The surface this binder covers on L-rhamnose mutarotase from Chloroflexota is a short stretch of beta strand and the loops around it, a mix of threonines, prolines, other nonpolar side chains and a few charges.

The target sequence: MFSIGTVMTLKPSGYAGYKKAHDEIWPELAKLISDAEISMSIYKHEDLLFIHAIAPSEDRWNSIGGEVTDKWYEYMTEFLVTGPDGKTIVTPLPEAFSFGMFSKQ

The starting design, a helical minibinder of 94 residues: GPEEQAIIEEDLAIIKELLELSQAQLARLKAQAAEGESEDIQAQISLVEQQVAYNMFRMEYLKDPPEEDIEELMKDIAEARPHELARIAALRAQ

All structures and binding effects here are computed, not measured. Each mutant is built on the running best, which at first is the starting design.

The first mutant is Q50A. The binder's Gln50, on helix 2, hydrogen-bonds to the target's backbone at Val7 and Thr9 and to the side chains of Thr9 and Thr91, while resting against Met8 and Ile89. The predicted outcome for engagement of the target is a loss. Alanine keeps only the Ile89 contact, and the missing hydrogen bonds probably account for the decline.

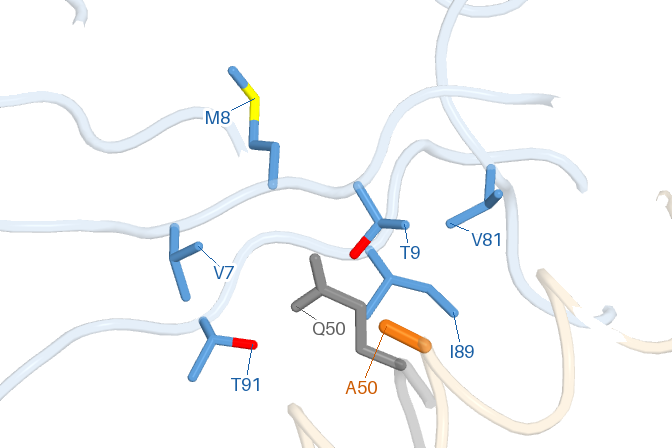
Q50A, with the old side chain gray, the new one orange, and target Val7, Met8, Thr9, Val81, Ile89 and Thr91 blue. These views use one predicted model apiece and draw its polar contacts as dashes; some don't hold up in repeat predictions, and the text doesn't count them.

R58P replaces a helix 2 arginine that lies against the target's Pro12. As modeled, it appears to impair binding severely. No reliable bound arrangement emerges, plausibly because proline lacks a backbone NH and distorts the helix.

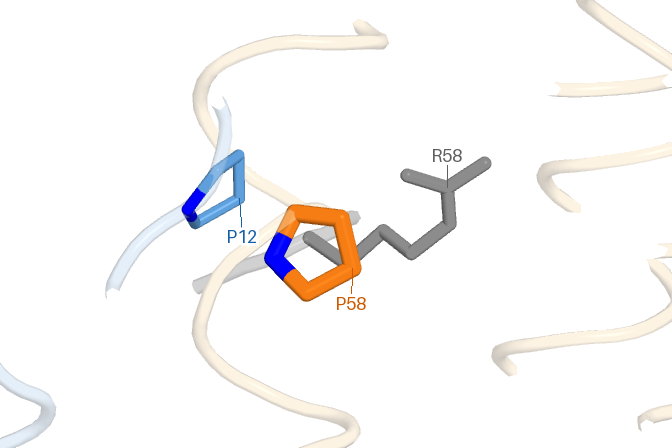
R58P laid onto the earlier design's pose, beside target Pro12.

Next come A53E and Y61R, both on helix 2. Ala53 touches the target's Val81, while Tyr61 leans on its Pro12 and hydrogen-bonds to its Ser13. What the pair does, basically, is reduce predicted binding sharply. The binder cannot be placed with confidence. A charge crowded against valine or the loss of the ring could be responsible.

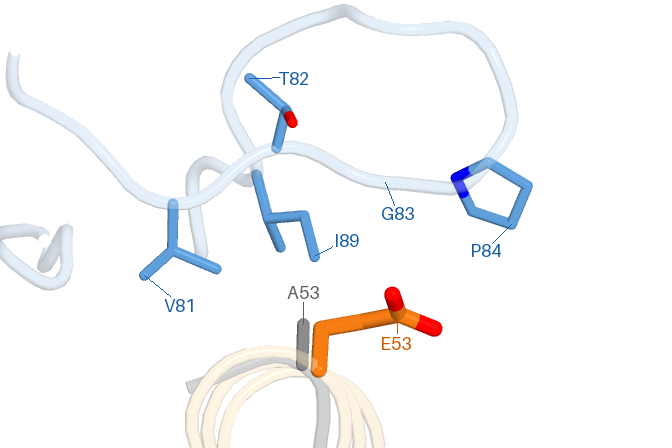
A53E with target Val81, Thr82 and Ile89.

A53S and F57D alter two binder residues that share the target's Val81, with the phenylalanine also reaching its Lys11. The prediction marks this pair as strongly affinity-reducing. There is no convincing complex to inspect, but both substitutions bring polarity to a nonpolar contact, which is likely costly.

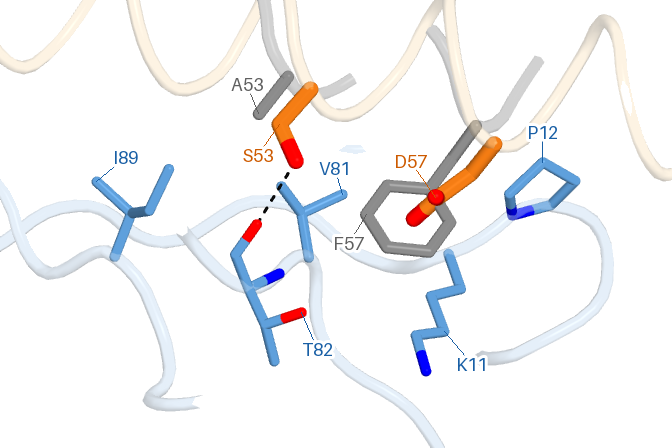
A53S and F57D near target Lys11, Pro12 and Val81.

E49Y changes a helix 2 glutamate that only grazes the target's Ile89. Judged against the running best, this mutant's computed hold is neither firmer nor looser. Tyrosine does settle against Ile89, apparently to little benefit, and is not kept.

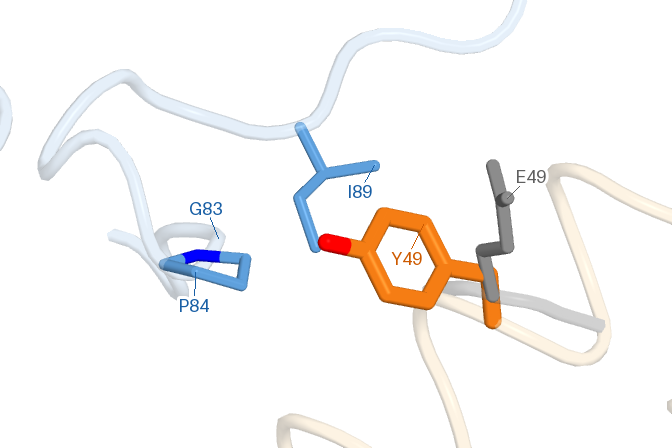
E49Y with target Gly83, Pro84 and Ile89.

A43I enlarges a helix 2 alanine that just brushes the target's Thr91 and Pro92. When it is introduced, predicted binding improves greatly. Isoleucine reaches the target's Pro94, probably burying nonpolar surface that alanine is too short to cover. Farther along, the binder's Tyr61 gains packing against target Ser13. This mutant becomes the running best.

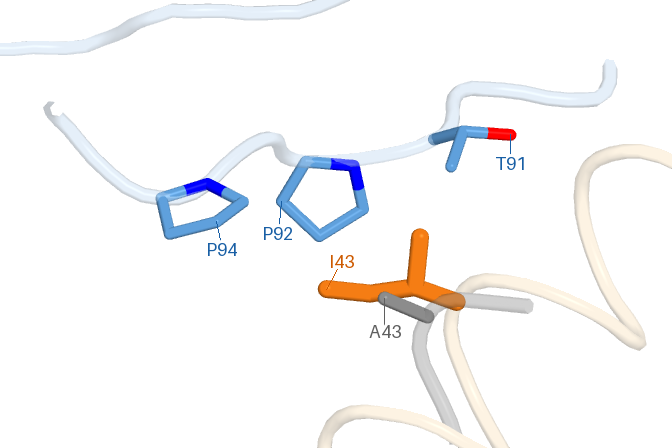
A43I with target Thr91, Pro92 and Pro94.

Q50K swaps out the binder glutamine that bonds to the target's Val7, Thr9 and Thr91. The computed outcome is a heavy loss, with no dependable placement of the binder. Lysine can donate hydrogen bonds but cannot accept them as an amide does, and its charge is presumably hard to bury.

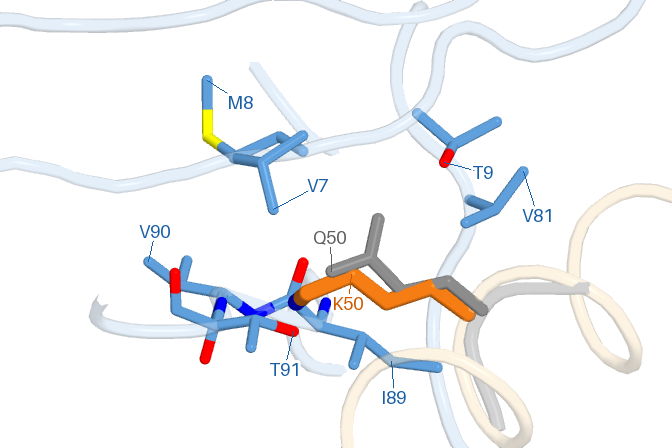
Q50K laid onto the earlier design's pose, near target Val7, Thr9 and Thr91.

F57Y comes with D69E. The binder's Phe57 now contacts the target's Lys11, Pro12 and Val81, while Asp69, on helix 3, hardly reaches target Ser13. In the model, the pair appears to leave binding essentially unaffected. Tyr57 keeps the ring's contacts and adds a hydrogen bond to target Thr82, and Glu69 makes one to Ser13. These may merely replace bonds to water. The running best stays as it is.

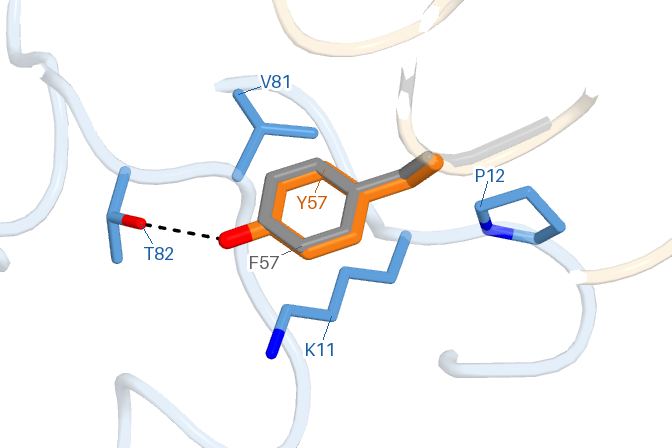
F57Y with target Lys11, Pro12, Val81 and Thr82.

The next mutant pairs D69E with H83R, at a helix 3 histidine that has no lasting contact with the target. What these substitutions do is boost predicted binding, and both are carried forward. Glu69 again bonds to target Ser13, and Arg83 lies against target Glu46 and forms a salt bridge. That charge pair is a tempting explanation, given the previous mutant, but neither substitution is tested alone.

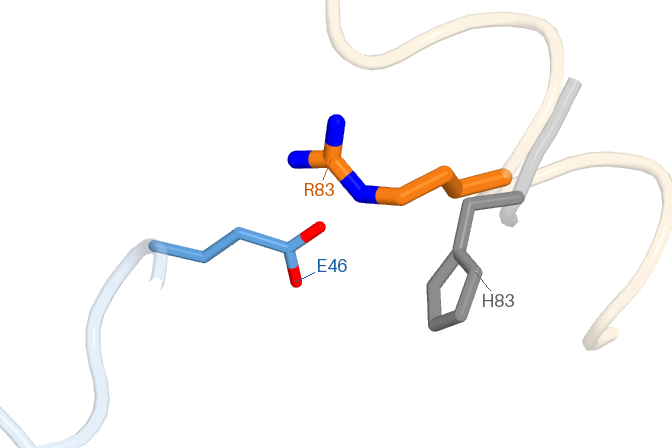
H83R with target Glu46.

Y54A and F57L remove two rings from helix 2. Tyr54 covers the target's Thr9, Pro12, Asp47 and Val81 and hydrogen-bonds to Asp47, while Phe57 spans its Lys11, Pro12 and Val81. The computed verdict is a large drop in affinity. Ala54 scarcely reaches the target, and Leu57 loses Val81. The binder's Ala53, Arg58 and Tyr61 also lose packing, which suggests the rings help seat their neighbors.

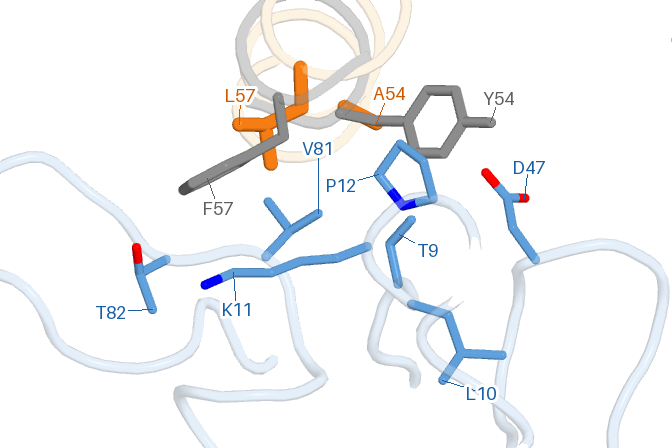
Y54A and F57L among target Thr9, Lys11, Pro12, Asp47 and Val81.

Q50F and R58I replace the binder's strand-bonding glutamine and its arginine beside target Pro12. Against the running best, the expected hold is far looser, and no trustworthy complex is found. Phenylalanine is bulky and cannot make the amide's hydrogen bonds, a likely cause, though the isoleucine may contribute.

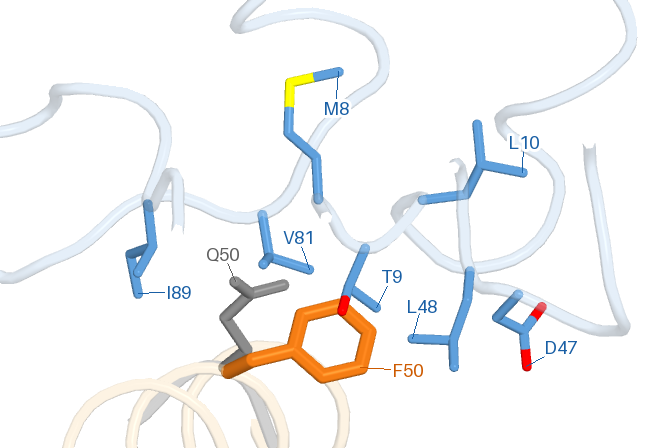
Q50F laid onto the earlier design's pose, near target Met8, Thr9 and Ile89.

F57P puts proline where the binder's ring meets the target's Lys11, Pro12 and Val81. With this substitution in the running best, modeled binding declines steeply. Pro57 makes no stable contact, Tyr61 loses its packing, and Glu69 loses its bond to target Ser13. New contacts appear at the binder's Ile43, Gln50 and Tyr54, so the helix may be shifting as well as missing a ring.

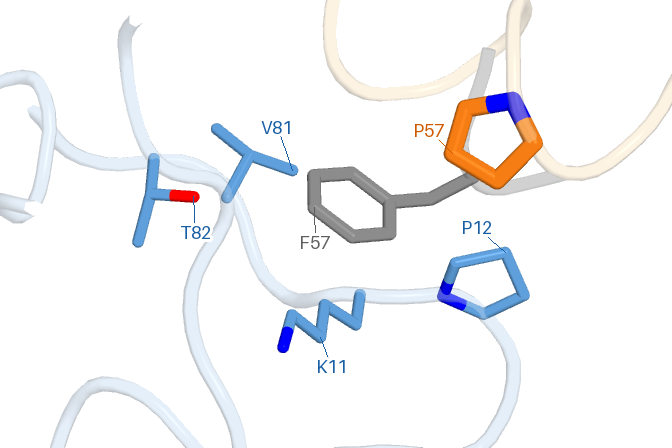
F57P with target Lys11, Pro12, Val81 and Thr82.

Q50F returns with E69N, changing binder residues that hydrogen-bond to the target's strand and to its Ser13, respectively. The predicted outcome for engagement is a major loss. Again the binder finds no clear position. Both mutants containing Q50F fare this way, which fits a need for glutamine without isolating it.

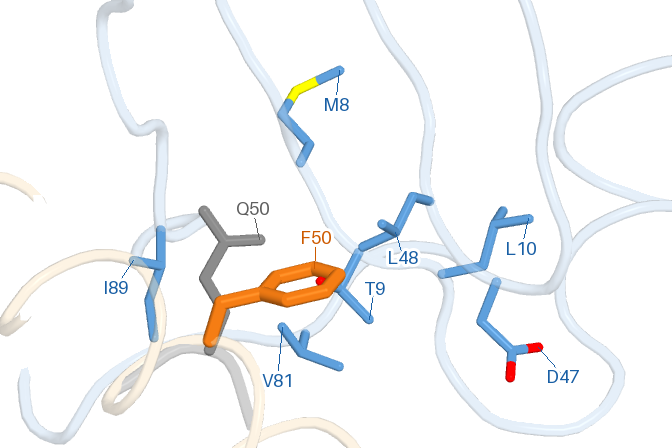
Q50F overlaid on the earlier design's pose, with target Thr9, Val81 and Ile89.

Y54N shrinks the binder tyrosine lying across the target's Thr9, Pro12, Asp47 and Val81. Modeled on its own, it appears to impair binding badly. Asparagine still hydrogen-bonds to Asp47 but packs only against Thr9, and the binder's Phe57 and Tyr61 lose some packing too. The ring's broad surface seems to supply something the hydrogen bond alone cannot.

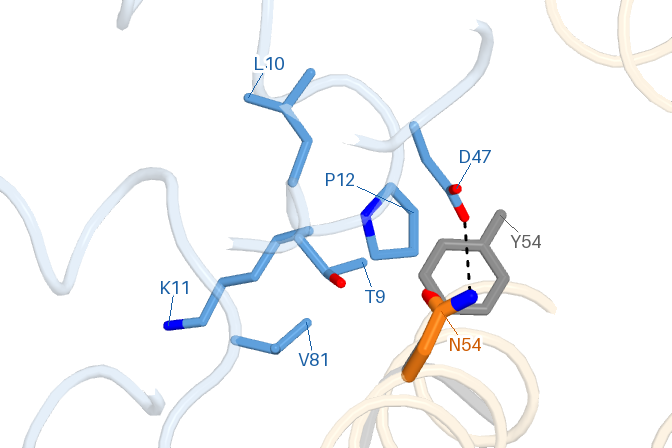
Y54N among target Thr9, Pro12, Asp47 and Val81.

F57L and E69N replace the binder's ring over target Lys11, Pro12 and Val81 and its glutamate bonded to target Ser13. Basically, they reduce expected binding. Leu57 misses Val81, Asn69 has no steady partner, and the binder's Arg58 and Tyr61 lose their packing. Gains at its Ile43, Gln50 and Tyr54 apparently do not make up for the weaker grip on this loop.

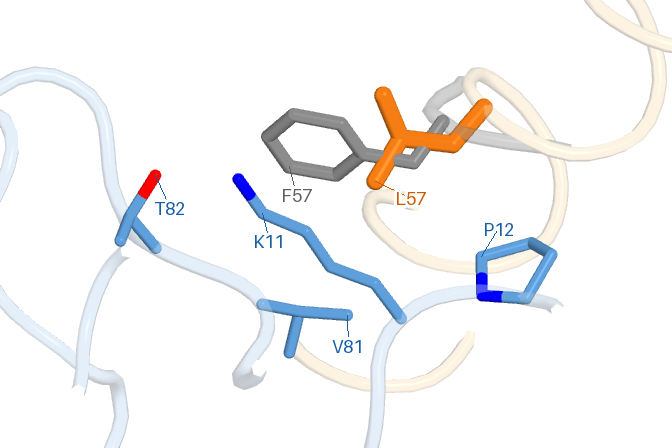
F57L with target Lys11, Pro12, Val81 and Thr82.

I15T, on helix 1, and A90E, on helix 3, change binder residues that make no sustained contact with the target. The prediction labels this pair affinity-enhancing, and both are kept. Neither new side chain engages the target, so the contacts do not explain the gain.

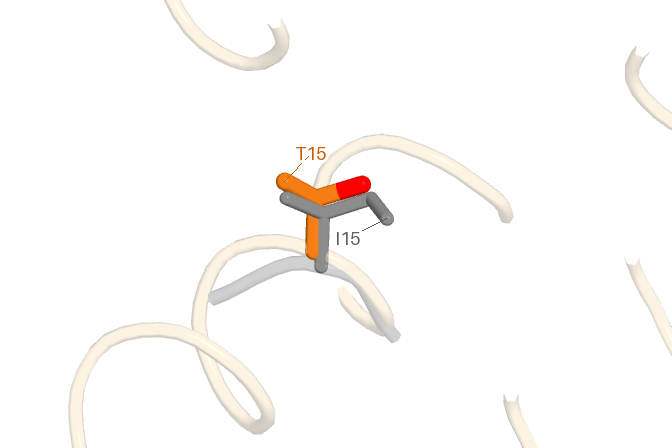
I15T, with no target residue close enough to draw.

The best design overall carries I15T, A43I, D69E, H83R and A90E. It is predicted to bind far better than the start, through a confidently modeled interface.

Its sequence: GPEEQAIIEEDLAITKELLELSQAQLARLKAQAAEGESEDIQIQISLVEQQVAYNMFRMEYLKDPPEEEIEELMKDIAEARPRELARIAELRAQ

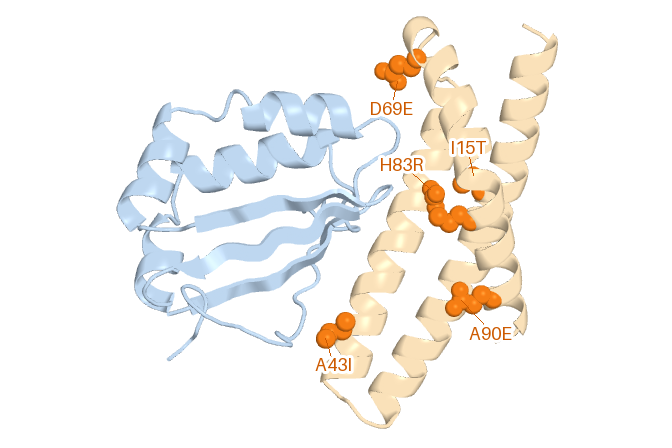
The final complex, with the target pale blue, the binder pale orange and side chains that differ from the start as orange spheres.

For this target, the predictions favor a helix with a polar anchor flanked by nonpolar packing. Binder position 50 prefers glutamine, whose amide bonds to the target's strand and Thr91. Position 54 prefers tyrosine, and position 57 takes phenylalanine or tyrosine, their rings covering target Pro12 and Val81. Isoleucine at 43, reaching target Pro94, gives the clearest single gain. On helix 3, Glu69 and Arg83 are favored as a pair, facing target Ser13 and Glu46.

The same predictions argue against proline in the contact helix, alanine or lysine at 50, and a small side chain at 54. Phenylalanine at 50, polar residues at 53, leucine or aspartate at 57 and arginine at 61 also look risky, though that evidence comes only from double mutants.